# Tuning a minibinder against a transport-associated OB domain

The target was a transport-associated OB type 1 domain-containing protein from Chloroflexota, possibly just one domain of the full protein.

Target sequence: MADRVAVIQDGRVEQVAGPEEMLFYPESERVADFIGAPNILDCDYCRDLGQGIVELGCRGLKLTVPHEGGPVKKVAILPRHIYISETRPPGLIVNGFEGIVTDIRPSGNTVKIWMDVGGHNLMAEIPSYIFEEMDLAVGRQVFLILRMRRIRCYESAR

The starting design was a helical minibinder of 64 residues: SREELEELLEILKNNPDLSIEEIISIARRMVEIAKGDPELLKELFEQLEENGLYDVKEIVEVMQ

Predicted structure:
Amino acid sequence: MADRVAVIQDGRVEQVAGPEEMLFYPESERVADFIGAPNILDCDYCRDLGQGIVELGCRGLKLTVPHEGGPVKKVAILPRHIYISETRPPGLIVNGFEGIVTDIRPSGNTVKIWMDVGGHNLMAEIPSYIFEEMDLAVGRQVFLILRMRRIRCYESAR
Amino acid sequence: SREELEELLEILKNNPDLSIEEIISIARRMVEIAKGDPELLKELFEQLEENGLYDVKEIVEVMQ
């Protein structure tokens, strides 16, 4: 049974939609902030690597994820699941990317960090105490890791 | 054998620039060596985790 979700703020209905429509197409920044919208990447290809592993192409970014079934059309990555470091950590990294910090905003006991990653605008959210141990500023280069198990795949655009 | 698994682990630890195809090939070999030996499989997962090889651990889990 498909349910509908309503976002209500300040005594007004901001949006009413099905769950996937709300996730992918929040009508306003207020709605997106309220639902804690994930980073959404559109995939232009899905290549089978065998053994239940696929490569996803998302406007120049290549992601490796476990997936069986039809072609992946979108991925969702929660801000709190993006690992950021000032430099590339040692060792083997599957989904690692360089990015440039574009904005930093404190939000309660966390900090929201926006980054340009190969032309994509991604946002990560880290605890304030972790942020305070880093030397991040707008314009700084950072390294991101997107763990395979934290990338949620969708075969439907809608 | 345990010795072969240790050699494969060293390859993963010492070669941060392996392609995904190479990683998948190594993971498949690790699964082949450890299948039928629950203690060895447990040790493999422990070693992958202790060495920060979390995505390799995920790949191995998918394969078995």
């Amino acid at each position: 049974m498909a349910d509908r979700v309503a976002v209500i703020q300040d005594g007004r209905v901001e949006q009413v939609a099905g769950p996937e429509e709300m996730l992918f197409y929040p009508e306003s920044e207020r709605v997106a902030d309220f639902i804690g919208a994930p980073n959404i990447l559109d995939c232009d290809y899905c290549r089978d690597l065998g053994q239940g592993i696929v490569e996803l192409g998302c406007r120049g970014l290549k992601l490796t994820v476990p997936h069986e079934g039809g072609p992946v059309k979108k991925v969702a990555i929660l801000p709190r699941h993006i690992y950021i470091s000032e430099t590339r950590p040692p060792g083997l990294i599957v989904n690692g990317f360089e990015g440039i910090v574009t904005d930093i905003r404190p939000s309660g006991n966390t900090v929201k960090i926006w980054m340009d990653v190969g032309g994509h605008n991604l946002m990560a959210e880290i605890p304030s105490y972790i942020f305070e141990e880093m030397d991040l500023a707008v314009g700084r280069q950072v390294f991101l890791i997107l763990r395979m198990r934290r990338i949620r795949c969708y075969e439907s655009a809608r | 054998s345990r010795e072969e698994l240790e050699e494969l682990l060293e390859i993963l630890k010492n070669n941060p620039d392996l392609s995904i195809e190479e990683i998948i090939s190594i993971a498949r070999r690790m699964v082949e060596i450890a299948k039928g030996d629950p203690e060895l499989l447990k040790e493999l997962f422990e070693q992958l985790e202790e060495n920060g090889l979390y995505d390799v651990k995920e790949i191995v889990e998918v394969m078995q």

The site on the target took in a strand-and-loop patch (Arg47 through Ile53, Thr64 and Pro66), a largely hydrophobic loop (Gly91, Leu92, Ile93, Val94), and Arg147, Met148 and Arg149. Nothing was tested at the bench, so all structures and changes in binding are a model's predictions.

Each mutant was built on and compared with the incumbent, the best design up to that point. Mutations always refer to binder residues.

## Mutant 1

Leu18→Asn + Ile20→His + Tyr54→Arg + Met63→Gln was predicted to bind far worse. In the starting design, loop residue Leu18 grazed target Leu92, and Ile20 in helix 2 lay against target Leu49 and Thr64. In helix 4, Tyr54 met target Arg147 and Met63 met target Gln51. The mutant could not be placed confidently on the target. Making all these side chains more polar plausibly removed too much hydrophobic surface.

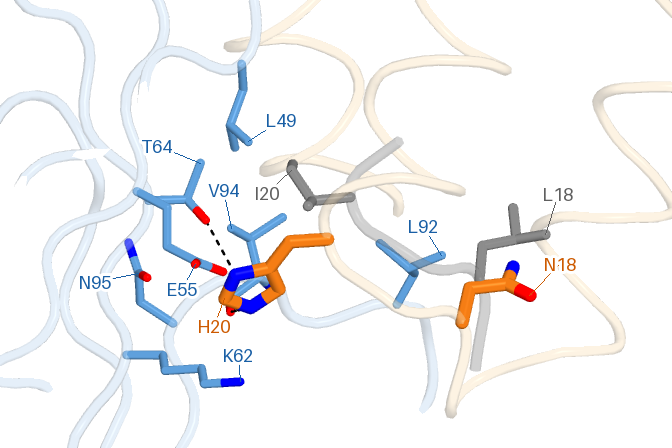
Ile20→His and Leu18→Asn, with old side chains in gray, new ones in orange, and target residues including Leu49, Thr64 and Leu92 in blue. Throughout, dashed lines are the polar contacts of just the one model drawn; the text follows the consensus of the predictions, so the two can differ.

## Mutant 2

Glu21→His left predicted binding about the same, and the starting design stayed. This helix 2 glutamate had formed a salt bridge with target Arg47, whereas histidine only brushed target Leu49. The bridge apparently contributed little, as is common for charge pairs exposed to water.

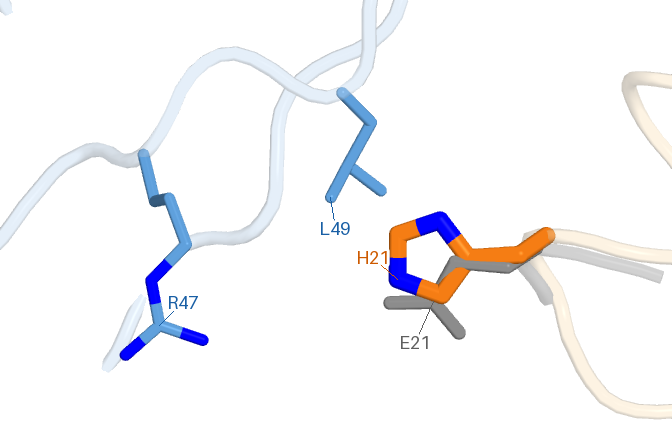
Glu21→His beside target Arg47 and Leu49.

## Mutant 3

Asp55→Ser came out ahead in the prediction and became the incumbent. In helix 4, aspartate had contacted target Val94 and Met148, paired with Arg147 and hydrogen-bonded to the Met148 backbone. Serine instead sat against target Ile93 and Val94 and hydrogen-bonded to the Val94 backbone.

Binder Tyr54 lost its contact with target Arg147, but binder Leu12 and Leu18 settled onto target Leu92, and binder Ile20 reached target Val94. A small, uncharged side chain seemed to let the binder seat more closely on the hydrophobic loop.

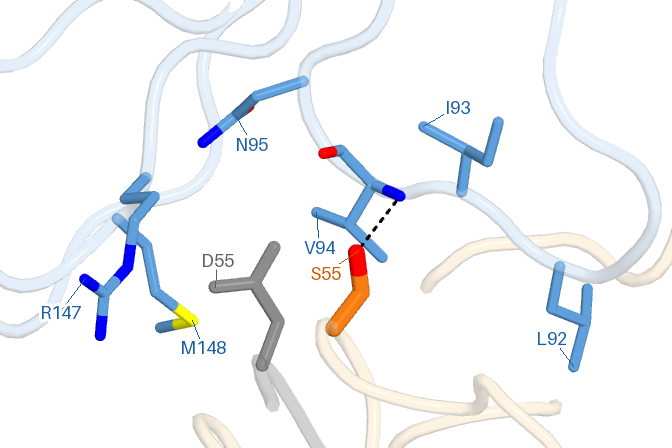
Asp55→Ser among target Ile93, Val94, Arg147 and Met148.

## Mutant 4

With Glu21→Lys + Ile23→Met + Ser25→Asp + Met63→Ile, the modelled interaction got stronger, and this became the new incumbent. In helix 2, Met23 kept isoleucine's contact with target Leu92 and extended to Val94. Lys21 gave up the salt bridge and put a like charge near target Arg47, but lay against target Leu49.

Position 25 had no lasting target contact either way, and position 63 stayed on target Gln51. Binder Ile24 also picked up Gln51, while binder Glu58 lost a hydrogen bond to the target's Arg149 backbone. Added packing may have outweighed these costs, though no single mutation could be credited.

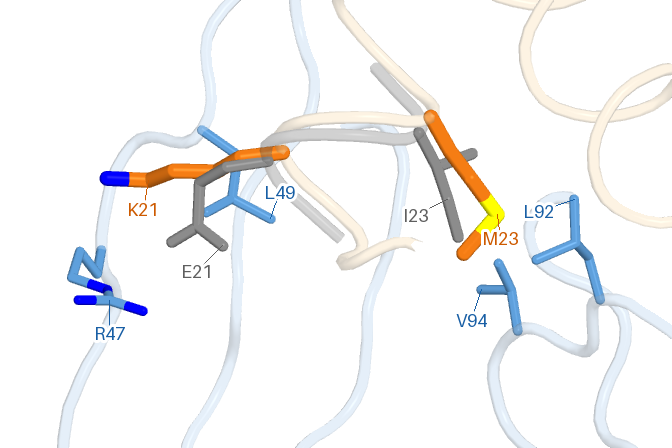
Ile23→Met and Glu21→Lys with target Arg47, Leu49, Leu92 and Val94.

## Mutant 5

Glu58→Met was a far poorer predicted binder. From helix 4, glutamate had rested on target Arg147 and Met148, making a salt bridge to the former and a hydrogen bond to the latter's backbone. Methionine kept the packing but lost these polar interactions, the likely cause of the drop. A new backbone hydrogen bond between binder Glu61 and target Arg149 did not make up for it.

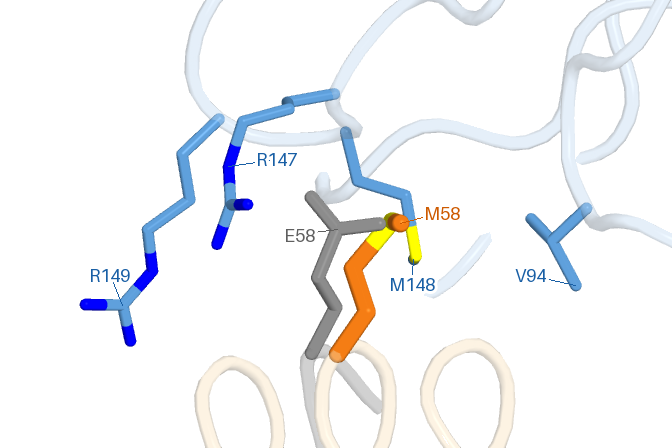
Glu58→Met facing target Arg147, Met148 and Arg149.

## Mutant 6

Gly52→Asn made no appreciable difference to the prediction and was not kept. Neither side chain at this binder loop position engaged the target consistently.

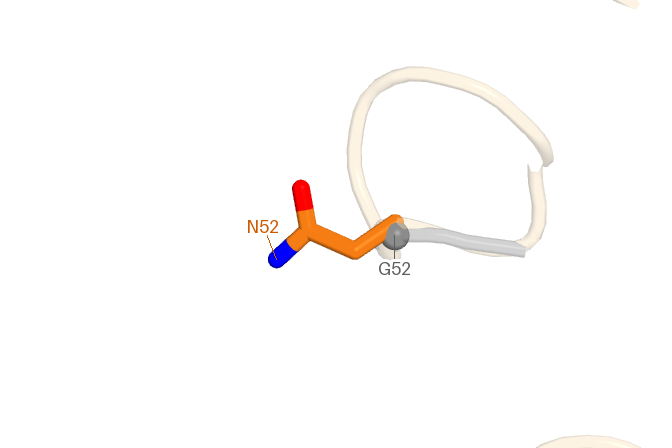
Gly52→Asn, with no target residue near enough to draw.

## Mutant 7

For Pro16→Leu + Leu18→Met + Ile20→Leu + Val56→Ile, the predicted effect was negative. Leu20 still met target Leu49 and Thr64 but lost Val94. Met18 stayed on target Leu92, which positions 16 and 56 only skimmed before and after, and binder Leu12 lost its packing there. These swaps preserved hydrophobicity, so altered shape or the loss of proline's loop rigidity may have mattered.

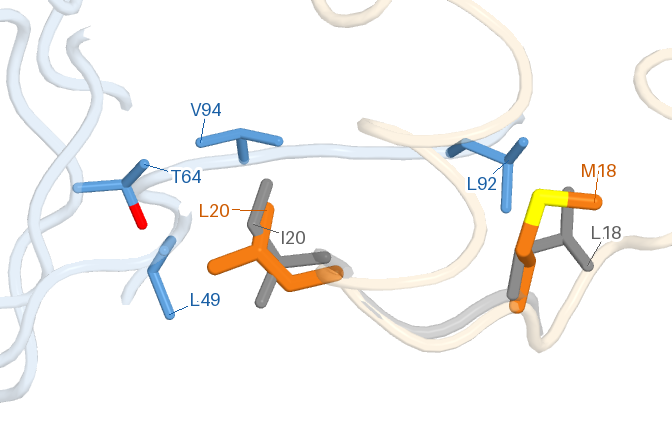
Ile20→Leu and Leu18→Met near target Leu49, Thr64, Leu92 and Val94.

## Mutant 8

Leu12→Met + Pro16→Asp + Asp17→Ala + Ile63→Thr fell far behind in the prediction. In helix 1, Met12 only grazed target Leu92, where leucine had packed. Loop positions 16 and 17 remained marginal contacts, and Thr63 still met target Gln51. Looser packing and a more flexible loop were possible causes, but the contacts did not explain so large a loss.

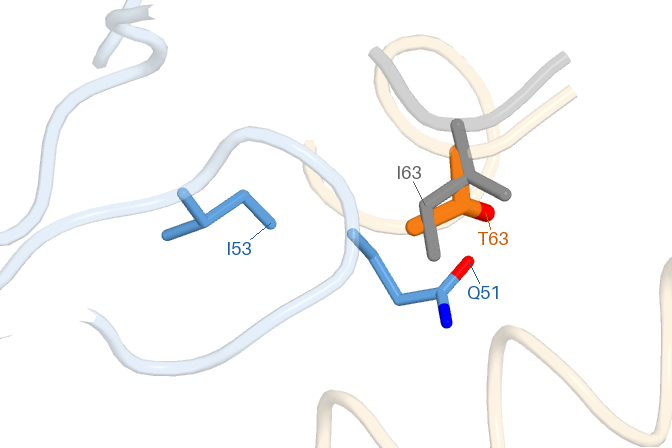
Ile63→Thr beside target Gln51 and Ile53.

## Mutant 9

Leu18→Met + Met23→Gln + Glu50→Asn + Val62→Ile was predicted to bind worse. Met18 loosened on target Leu92, and Gln23 kept Leu92 but lost Val94. In helix 4, Ile62 added target Met148 to valine's contacts with target Ile53, Pro66 and Arg149. Position 50, in helix 3, stayed off the interface. A polar amide at 23 was plausibly a poor match for the hydrophobic loop.

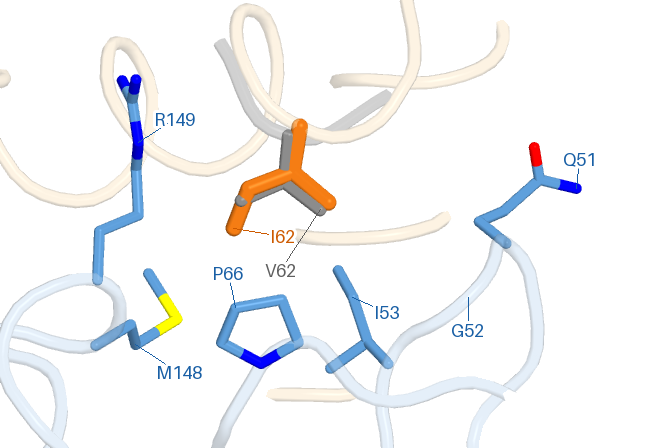
Val62→Ile among target Ile53, Pro66, Met148 and Arg149.

## Mutant 10

Leu12→Asn + Leu18→Phe + Ser55→Gln + Glu58→Val made the modelled interaction much weaker. Asn12 left target Leu92 and Phe18 hardly reached it, although Gln55 preserved serine's contacts. Val58 retained only packing on target Met148, with no salt bridge or hydrogen bond. Given mutant 5, losing Glu58 probably accounted for much of the damage.

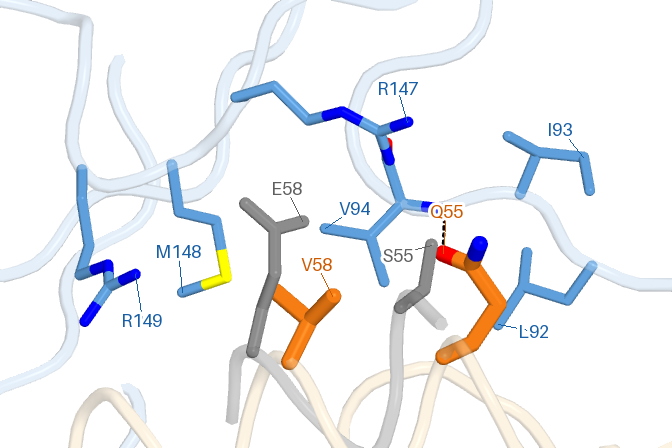
Ser55→Gln and Glu58→Val with target Ile93, Val94, Arg147 and Met148.

## Mutant 11

Lys57→Val was neutral in the prediction, so the incumbent stood. Although next to binder Glu58 in helix 4, position 57 made no sustained target contact with either side chain.

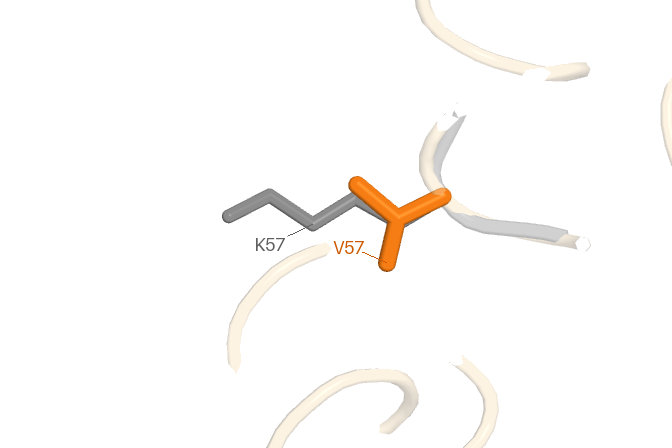
Lys57→Val, with no target residue within drawing range.

## Mutant 12

Ser55→Gly + Ile59→Ala + Glu61→Ala + Val62→Ala had a strongly negative predicted effect. Gly55 lost the hydrogen bond to target Val94, and Ala61 touched target Arg149 but could not form glutamate's salt bridge. Ala62 kept only target Pro66, while position 59's already light contacts dwindled to target Met148. Binder Leu12 and Met23 also lost packing on target Leu92 and Val94, respectively. Trimming helix 4 apparently loosened the wider interface.

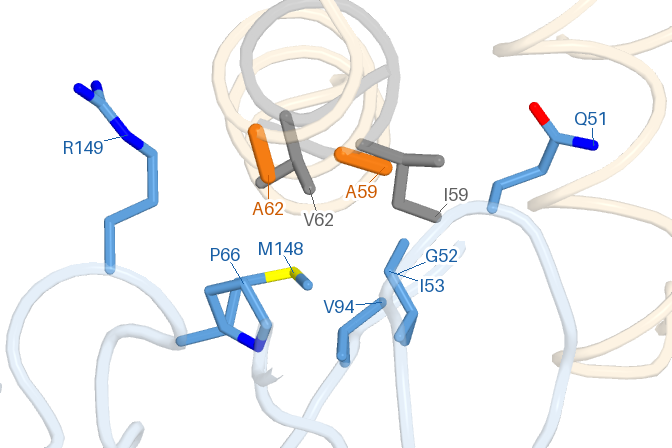
Val62→Ala and Ile59→Ala near target Ile53, Pro66, Val94 and Met148.

## Mutant 13

Val62→Ile alone came out level in the prediction and was not adopted. The larger side chain again reached target Met148, and binder Glu58 gained packing and a hydrogen bond at target Arg149. These extra contacts brought no evident benefit, and the result suggested that mutant 9 had suffered from its other mutations.

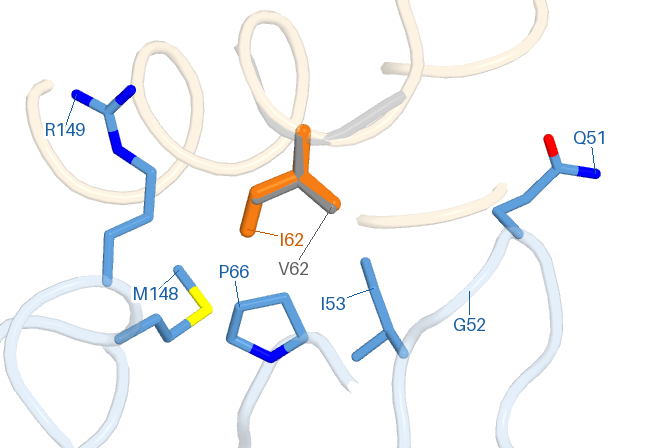
Val62→Ile with target Ile53, Pro66, Met148 and Arg149.

## Mutant 14

Leu18→Met + Arg28→Ala + Glu50→Gln + Ile59→Leu was predicted to bind about as well as the incumbent, which stayed. Met18 held onto target Leu92, Ala28 in helix 2 met target Gln51 as arginine had, and position 50 remained out of contact. Leu59 packed against target Met148, which isoleucine had only brushed. The hydrophobic contacts largely survived, which may explain the tolerance.

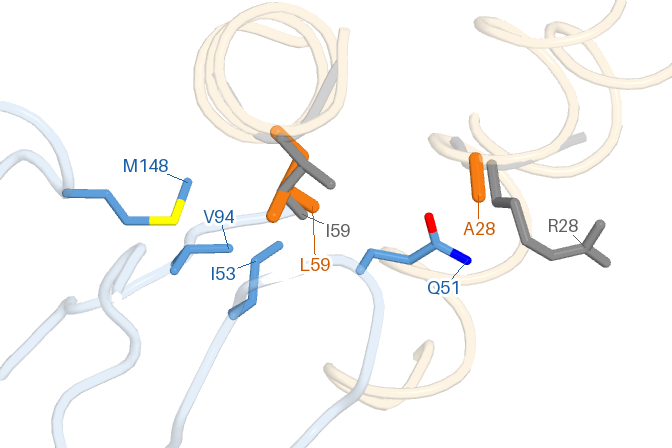
Ile59→Leu and Arg28→Ala near target Gln51, Ile53, Val94 and Met148.

## Mutant 15

Asn15→Trp + Asp17→Val + Arg28→Ser + Val62→Ile was a much poorer predicted binder. Positions 15 and 17 still just skimmed target Leu92, Ser28 added a hydrogen bond to target Gln51, and Ile62 behaved as before. The contacts did not explain the loss. Asparagine and aspartate often stabilize turns, so replacing them may have disturbed the binder's loop.

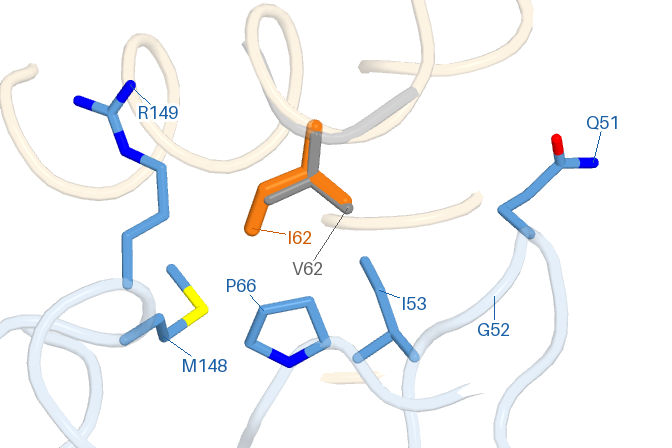
Val62→Ile alongside target Ile53, Pro66, Met148 and Arg149.

## Mutant 16

Leu12→Met + Leu53→Ile + Ser55→Asp + Glu58→Leu came out well behind in the prediction, a large loss. Position 12 stayed packed on target Leu92, and loop position 53 still only grazed it. Asp55 kept the hydrogen bond to target Val94 and paired with target Arg147, but lost target Ile93. Leu58 lay against target Met148 and Arg149 without glutamate's polar interactions. A salt bridge from position 55 seemed to be no substitute for one from 58.

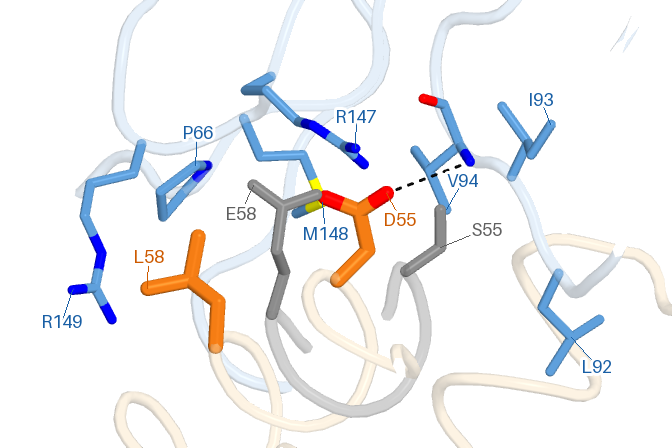
Ser55→Asp and Glu58→Leu among target Val94, Arg147, Met148 and Arg149.

## Mutant 17

Glu58→Arg weakened the modelled interaction. Glutamate's packing, salt bridge and hydrogen bond all disappeared, leaving a positive charge near target Arg147. This again pointed to the carboxylate's importance, although the contacts did not explain why arginine cost less than methionine.

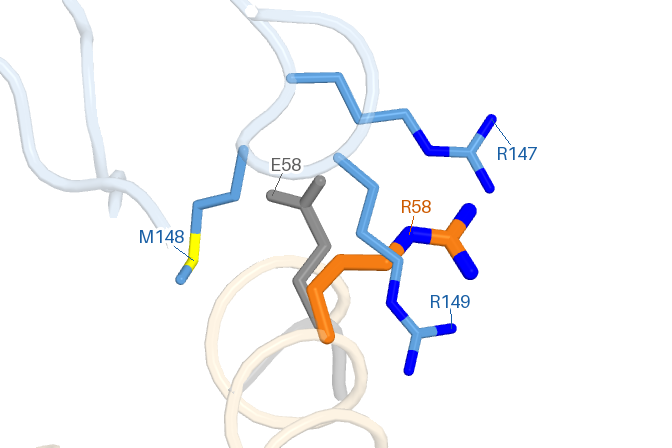
Glu58→Arg facing target Arg147, Met148 and Arg149.

## What this target wants from a binder

The best design was mutant 4, carrying Glu21→Lys + Ile23→Met + Ser25→Asp + Asp55→Ser + Met63→Ile. It had a confidently modelled interface and was predicted to bind far better than the starting design.

Final sequence: SREELEELLEILKNNPDLSIKEMIDIARRMVEIAKGDPELLKELFEQLEENGLYSVKEIVEVIQ

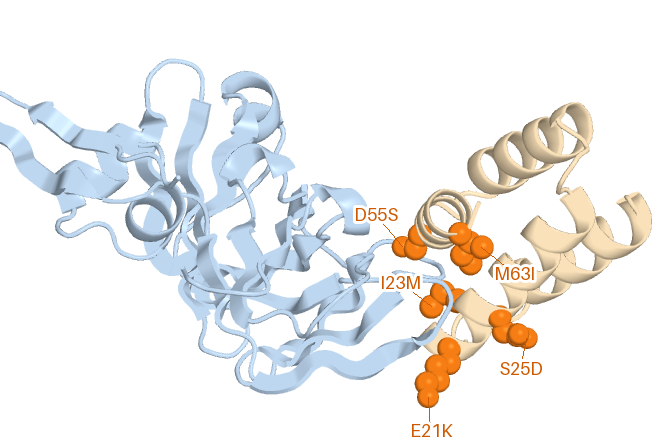
The final complex, with the target in pale blue, the binder in pale orange and side chains changed from the start as orange spheres.

The predictions most clearly favored glutamate at binder position 58, against target Arg147 and the Met148 backbone, and serine over aspartate at 55, against target Ile93 and Val94.

Mostly on evidence from combined mutations, they also favored hydrophobic side chains at binder positions 12, 18, 20 and 23, covering target Leu92, Val94 and Leu49. Valine or isoleucine suited binder position 62, over target Ile53 and Pro66. Binder Ile24 and Ile63 packed at target Gln51 and binder Glu61 paired with target Arg149, though none was varied alone. A salt bridge to target Arg47 appeared dispensable, and binder positions 52 and 57 tolerated the changes tried.

The predictions argued against replacing Glu58 with a hydrophobic or positive residue and, more tentatively, against making the hydrophobic contacts polar, trimming helix 4's contact face, or reworking the binder loop at 15 to 17.